The target is a DUF2521 family protein from Peribacillus, or possibly one domain of it.

Target sequence: MGGTIVNVIMDLQERQREKQIKYERRILRELSLEQVKKRFVQYFDKGYIDVVEEGCLDIAIEAFLLGAHYSKFGYYGESEEEVRARCFQEEKYLVDTLFHFIRYWGKIGSNENFEEGLYYRCEGYVEAWWKDGFKTGEKRHKMKLH

Starting binder: MSELVKKVEKIIDKKEAEGEYVRLQRKFLENIKENPDTPDEEIIEMFKIVYGLSKNYAIFLEINQ

All structures and binding changes here are computed predictions, and none has been checked by experiment.

What happens with Met46→Tyr and Asn56→Met, when the binder's Met46 rests on target Phe101 and Tyr104, and its Asn56 hydrogen-bonds to target Glu62?

Result: Predicted affinity is lower, so the starting design remains the baseline. Tyr46 keeps only the Tyr104 contact, and Met56 cannot make the hydrogen bond. Either loss could matter.

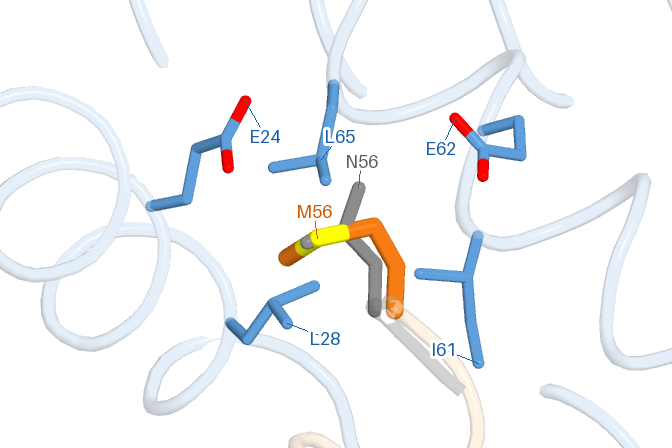
Asn56→Met near target Ile61, Glu62 and Leu65, with the old side chain gray, the new one orange and target residues blue. The close-ups each come from a single predicted structure, whose polar contacts are dashed; the text follows the consensus of the predictions, so the two can differ.

The binder's Phe28 lies against target Tyr104 and Trp105, and its Leu53 against target Asp58. How do Phe28→Val and Leu53→Phe fare?

Result: The pair is predicted to be very harmful. No reliable placement emerges, but valine plausibly covers too little of the target's aromatic rings.

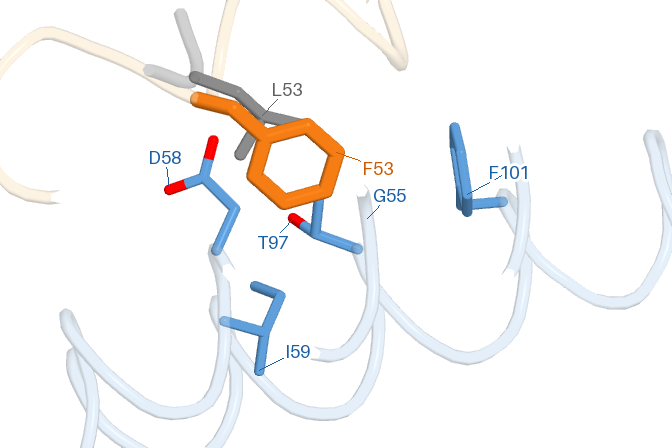
Leu53→Phe with target Asp58, Ile59 and Phe101.

What about Arg23→Ser, Phe28→Tyr and Ile59→Val? Arg23 forms salt bridges with target Asp50 and Glu54, Phe28 meets the aromatic pair, and Ile59 touches target Arg25.

Result: This is a poorer predicted binder. Its position on the target is uncertain, so no particular swap can be blamed.

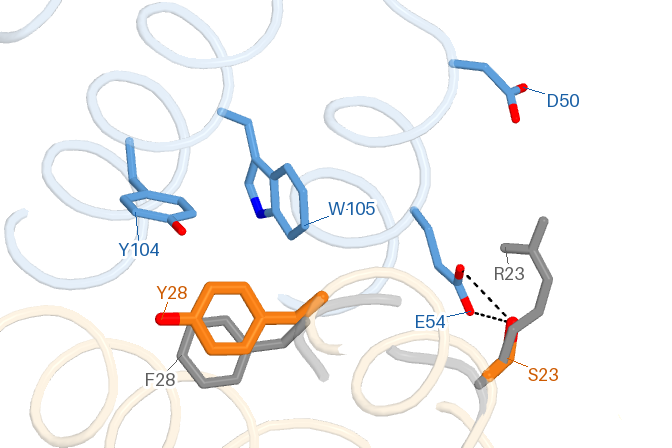
Phe28→Tyr and Arg23→Ser with target Asp50, Glu54, Tyr104 and Trp105.

Binder Ile49 grazes target Thr97 and His100, while binder Lys55 sits near the similarly charged target Arg17. What follows from Ile49→Thr and Lys55→Arg?

Result: The swaps are predicted to weaken binding, and the modelled complex is unreliable. Threonine offers less nonpolar surface and arginine keeps the positive charge, but the cause is unresolved.

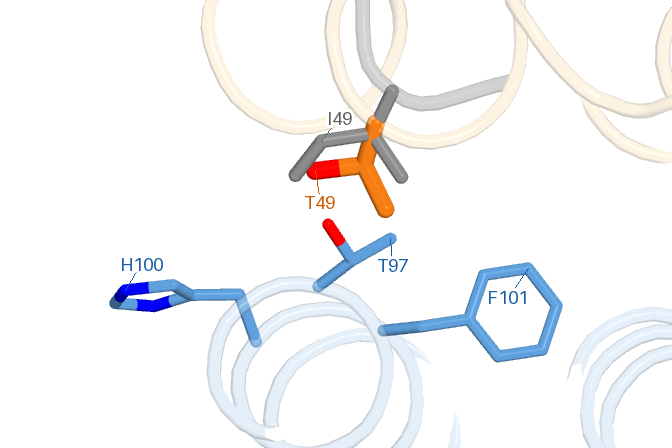
Ile49→Thr beside target Thr97, His100 and Phe101.

How does the binder take Glu42→Gln, Asn56→Phe and Ile63→Val? The original residues contact target Tyr104, Glu62 and Leu65, and Arg25 and Arg29, respectively.

Result: The set is predicted to be harmless but no help, and the baseline stands. Gln42 still touches Tyr104, Phe56 adds target Glu24 and Ile61, and Val63 adds target Leu28. The extra packing may offset the lost hydrogen bond to Glu62.

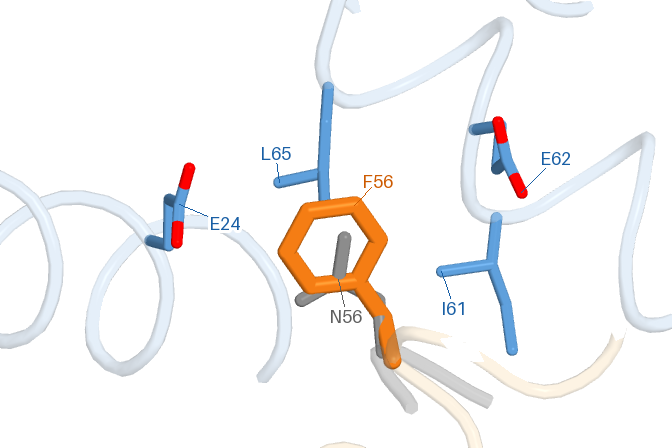
Asn56→Phe among target Glu24, Ile61, Glu62 and Leu65.

What do Arg23→Asn and Met46→Gln do, given Arg23's salt bridges to target Asp50 and Glu54 and Met46's packing against target Phe101 and Tyr104?

Result: Predicted affinity is much higher, and both swaps enter the baseline. Asn23 hydrogen-bonds to Glu54, and Gln46 stays on Tyr104. Binder Ile49 now packs against target His100 and Phe101, and binder Val50 against Phe101. Helix 3 may sit more snugly, though neither swap can be credited alone.

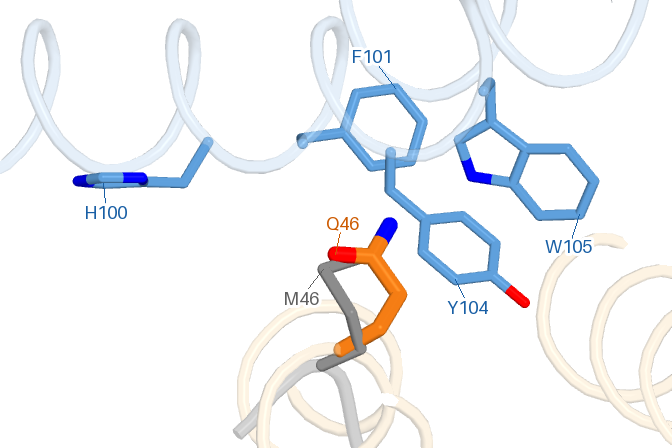
Met46→Gln near target His100, Phe101, Tyr104 and Trp105.

Binder Lys27 leans on target Val51, Phe28 on target Tyr104 and Trp105, and Glu42 on Tyr104 while pairing with target Lys107. What comes of Lys27→Ile, Phe28→Val and Glu42→Asp?

Result: The variant is a far poorer predicted binder, with no dependable binding position. All three side chains get shorter and may fall short of their partners.

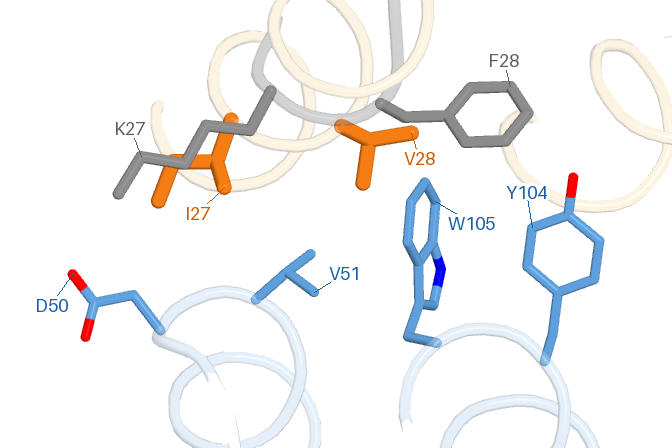
Phe28→Val and Lys27→Ile with target Val51, Tyr104 and Trp105.

What is the effect of Tyr51→Leu and Asn64→Gln, where Tyr51 has no lasting target contact and Asn64 only brushes target Leu31, Ser32 and Leu33?

Result: They are predicted to be helpful and join the baseline. Gln64 touches Ser32 and hydrogen-bonds to the backbone of Leu31 and Leu33, probably thanks to its longer reach. Leu51 makes no steady contact, though an indirect contribution is possible.

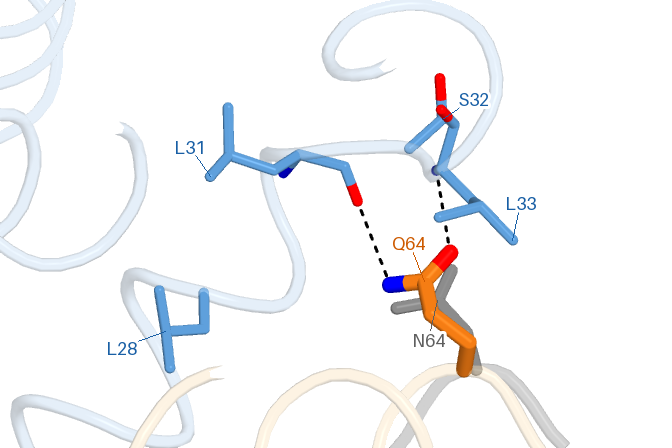
Asn64→Gln beside target Leu31, Ser32 and Leu33.

Binder Lys14 has no regular partner, Gly52 skims target Asp58, and Ser54 skims target Glu54 and Asp58. How do Lys14→Ala, Gly52→Tyr and Ser54→Gly compare with the baseline?

Result: Predicted affinity is about the same, and the swaps are set aside. Tyr52 reaches target Tyr93, Leu94 and Thr97, and the Gly54 backbone hydrogen-bonds to Asp58. Losses elsewhere, including binder Lys27's salt bridge to target Asp50, may cancel these gains.

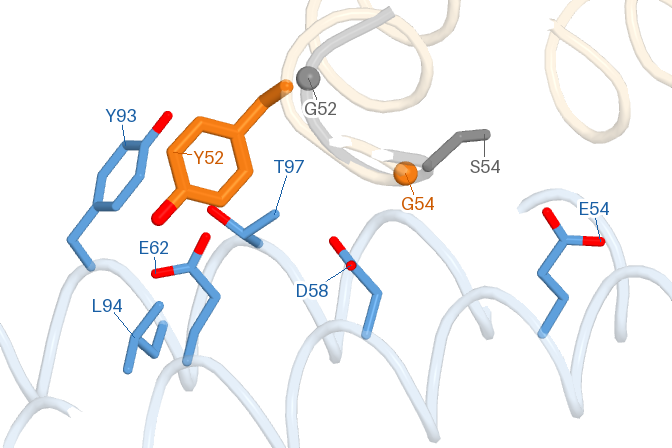
Gly52→Tyr and Ser54→Gly with target Asp58, Tyr93, Leu94 and Thr97.

What if the binder takes Glu42→Arg and Glu62→Leu, replacing glutamates that pair with target Lys107 and Arg25, respectively?

Result: Binding is predicted to weaken. Arg42 rests on target Tyr104, Leu62 finds no stable partner, and both salt bridges disappear. These positive target residues likely favor acidic neighbors.

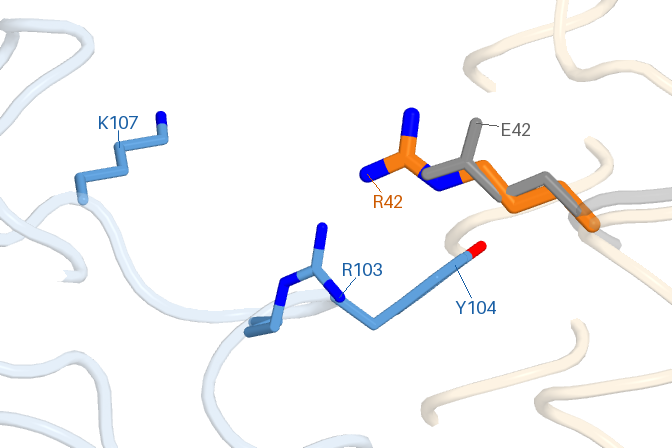
Glu42→Arg near target Arg103, Tyr104 and Lys107.

How do Phe28→Glu and Leu61→Phe turn out, with Phe28 set against target Tyr104 and Trp105, and Leu61 at the edge of target Leu33?

Result: Predicted affinity is far lower, and the binder cannot be placed with confidence. Pressing a charge against aromatic rings is probably costly, though Phe61 may contribute.

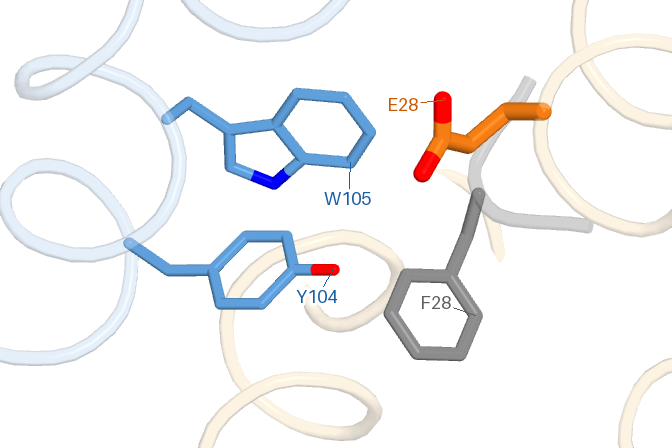
Phe28→Glu, overlaid on the earlier design's pose, beside target Tyr104 and Trp105.

And Phe28→Val with Leu61→Ile, starting from those same contacts?

Result: This too is a much poorer predicted binder. Val28 keeps target Trp105 but loses Tyr104, binder Asn31 loses its hydrogen bond to Tyr104, and Ile61 has no steady contact. Since Leu61 contributed little contact, losing the phenylalanine ring is the likelier cause.

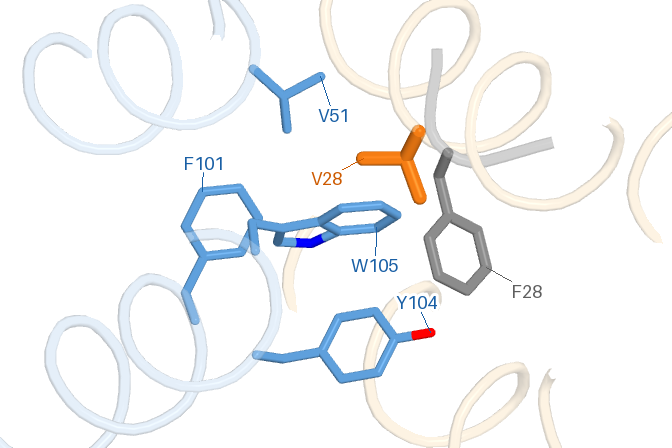
Phe28→Val near target Phe101, Tyr104 and Trp105.

What do Ser54→Gly, Asn56→Ala and Ile59→Glu bring? Ser54 lightly touches target Glu54 and Asp58; Asn56 hydrogen-bonds to target Asp58 and Glu62 and packs against target Ile61; Ile59 grazes target Arg25 and Leu28.

Result: They are predicted to strengthen binding and all pass into the baseline. Gly54 gains a backbone hydrogen bond to Asp58, and Ala56 keeps its own, along with the Ile61 contact. Glu59 pairs with Arg25, despite the nearby negative charge of target Glu24. The new bonds may outweigh the one lost to Glu62, although Gly54 brought no net gain in its earlier combination.

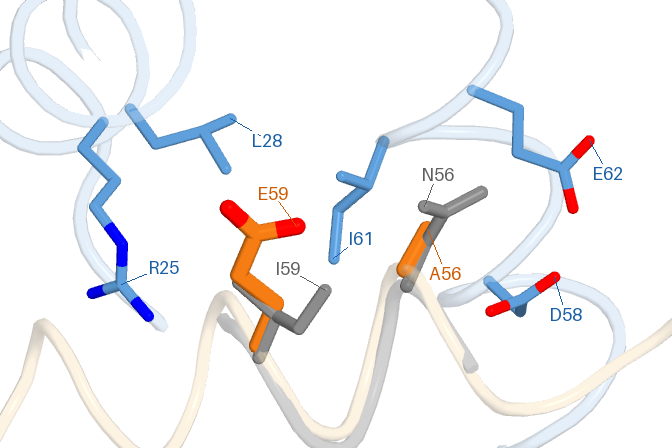
Asn56→Ala and Ile59→Glu with target Arg25, Asp58, Ile61 and Glu62.

Binder Leu24 sits against target Val51, Glu54 and Phe101, Lys27 against Val51, and Gly54 bonds to target Asp58. Where do Leu24→Phe, Lys27→Tyr and Gly54→Ala lead?

Result: The set is predicted to be strongly harmful. Phe24 leaves Phe101 for target Gly55 and Asp58, Tyr27 stays on Val51, and Ala54 loses the backbone bond. Added bulk may unseat helix 2 and the loop.

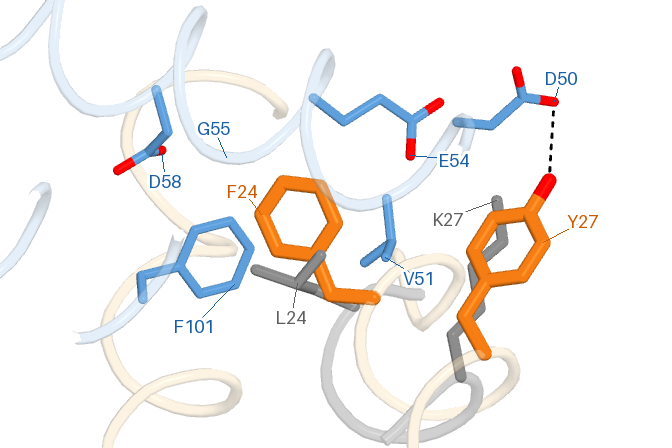
Leu24→Phe and Lys27→Tyr with target Val51, Glu54, Asp58 and Phe101.

What happens with Glu59→Arg and Ile63→Gln, when Glu59 pairs with target Arg25 close to Glu24, and Ile63 covers target Arg25, Leu28 and Arg29?

Result: Predicted affinity hardly moves, and the baseline is kept. Arg59 pairs with Glu24 instead, while Gln63 retains only Arg25. With opposite charges adjacent on the target, position 59 seems able to use either.

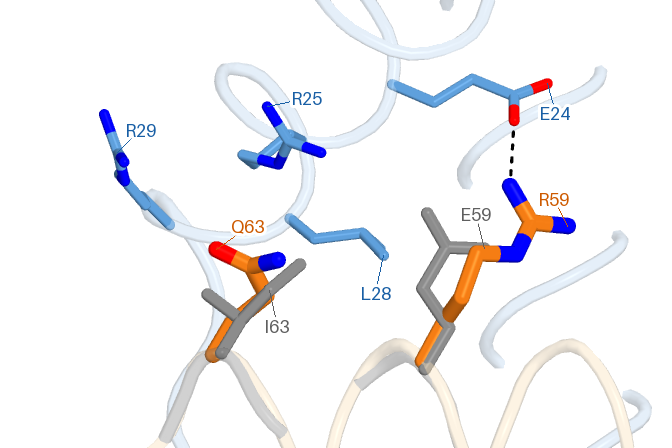
Ile63→Gln and Glu59→Arg with target Glu24, Arg25, Leu28 and Arg29.

How do Leu24→Asn and Leu53→Trp fare? Both leucines touch target Phe101, with Leu24 also meeting target Val51 and Glu54, and Leu53 target Ile59.

Result: Predicted binding is much weaker, without a trustworthy model of the complex. Asparagine may be too polar for this largely hydrophobic patch, and tryptophan too large.

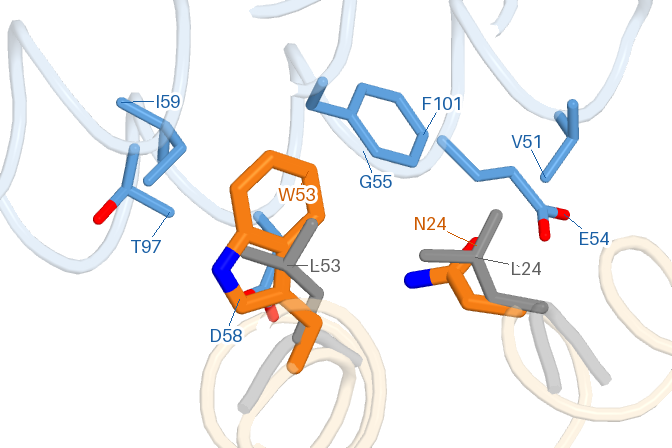
Leu53→Trp and Leu24→Asn around target Val51, Ile59 and Phe101.

What about Thr38→Trp, Gln46→Val and Tyr57→Arg? Thr38 skims target Tyr104 and Gln46 rests on it, while Tyr57 spans target Glu54, Leu57, Asp58 and Ile61.

Result: The design is a far poorer predicted binder. Trp38 reaches target Ile108, Val46 stays on Tyr104, and Arg57 pairs with Glu54 but loses Ile61. Binder Asn31 and Glu42 stop packing on Tyr104. The new contacts apparently cannot repay the lost packing.

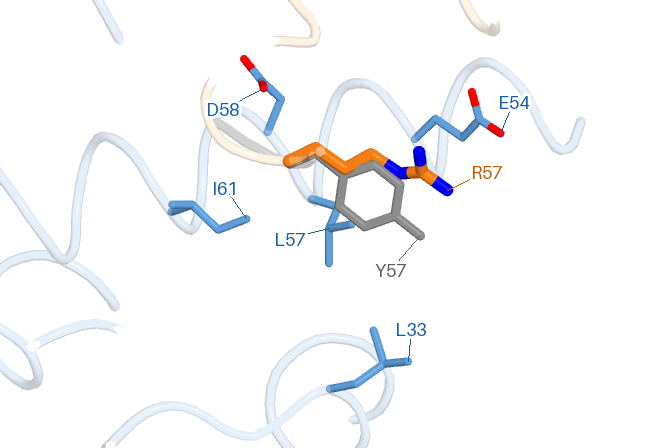
Tyr57→Arg beside target Glu54, Leu57, Asp58 and Ile61.

Binder Lys27 touches target Val51, Gln46 touches target Tyr104, and Tyr57 packs along the target from Glu54 to Ile61. What follows from Lys27→Thr, Gln46→His and Tyr57→Lys?

Result: Predicted affinity is sharply lower. Thr27 moves to target Trp105, and His46 keeps Tyr104. Lys57 forms salt bridges with target Glu54 and Asp58, but loses Ile61 and its backbone bond to Asp58. Despite the surrounding acids, this site seems to prefer a ring to a positive charge, though other swaps cloud both trials.

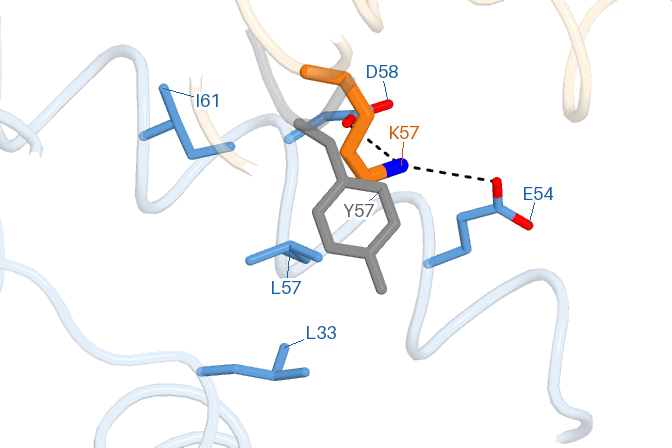
Tyr57→Lys with target Glu54, Leu57, Asp58 and Ile61.

What do Asn31→Tyr and Gln46→Leu do, when both original residues touch target Tyr104, and Asn31 also hydrogen-bonds to it and contacts target Trp105?

Result: They are predicted to be harmful. Tyr31 leaves Tyr104 and lies against target Ile49 and Trp105, while Leu46 touches both aromatic residues. Binder Phe28 and Glu42 lose Tyr104, suggesting that the swaps disturb the fit around that ring.

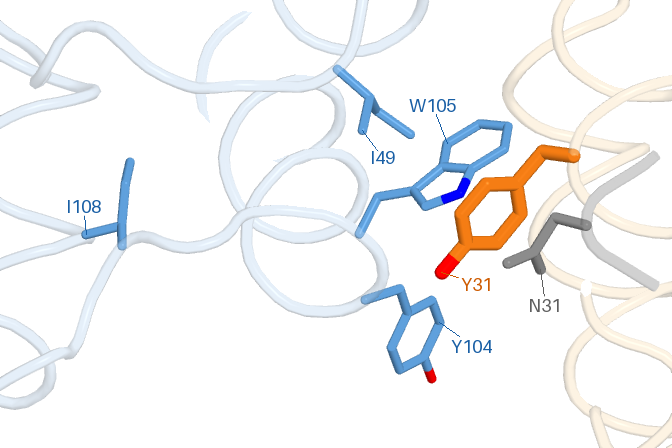
Asn31→Tyr near target Ile49, Tyr104 and Trp105.

The best design overall carries Arg23→Asn, Met46→Gln, Tyr51→Leu, Ser54→Gly, Asn56→Ala, Ile59→Glu and Asn64→Gln. It is a far better predicted binder than the start, with a confidently modelled interface.

Final binder: MSELVKKVEKIIDKKEAEGEYVNLQRKFLENIKENPDTPDEEIIEQFKIVLGLGKAYAEFLEIQQ

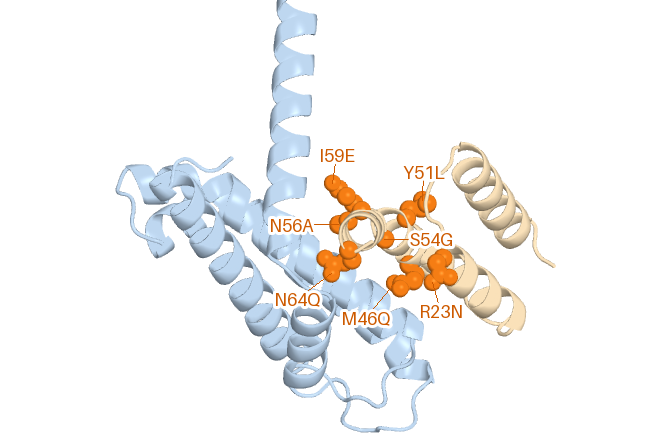
The final complex, with the target pale blue, the binder pale orange and side chains that differ from the start as orange spheres.

What does this target want from a binder? Swaps were always tested in groups, so preferences at single positions are inferences. Against target Tyr104 and Trp105, the predictions favor Phe28, supported by the polar Asn31 and Gln46. Around target Phe101, they favor medium-sized aliphatic side chains: Leu24, Ile49, Val50 and Leu53. Binder Asn23 supplies a hydrogen bond to target Glu54, and binder Lys27 covers target Val51.

Target Asp58 is held by the backbone of binder residues 54 to 57, where the favored design has glycine at 54, alanine at 56 and tyrosine at 57. Binder Phe60, never varied, packs against target Leu31, Leu33, Val36 and Ile61. At the edges, the predictions favor acids at binder positions 42 and 62, facing target Lys107 and Arg25, either charge at 59, and a glutamine at 64 that reaches the target's backbone.

The predictions argue against replacing Phe28, putting large rings at binder positions 24, 31 or 53, and trading Tyr57's packing for salt bridges.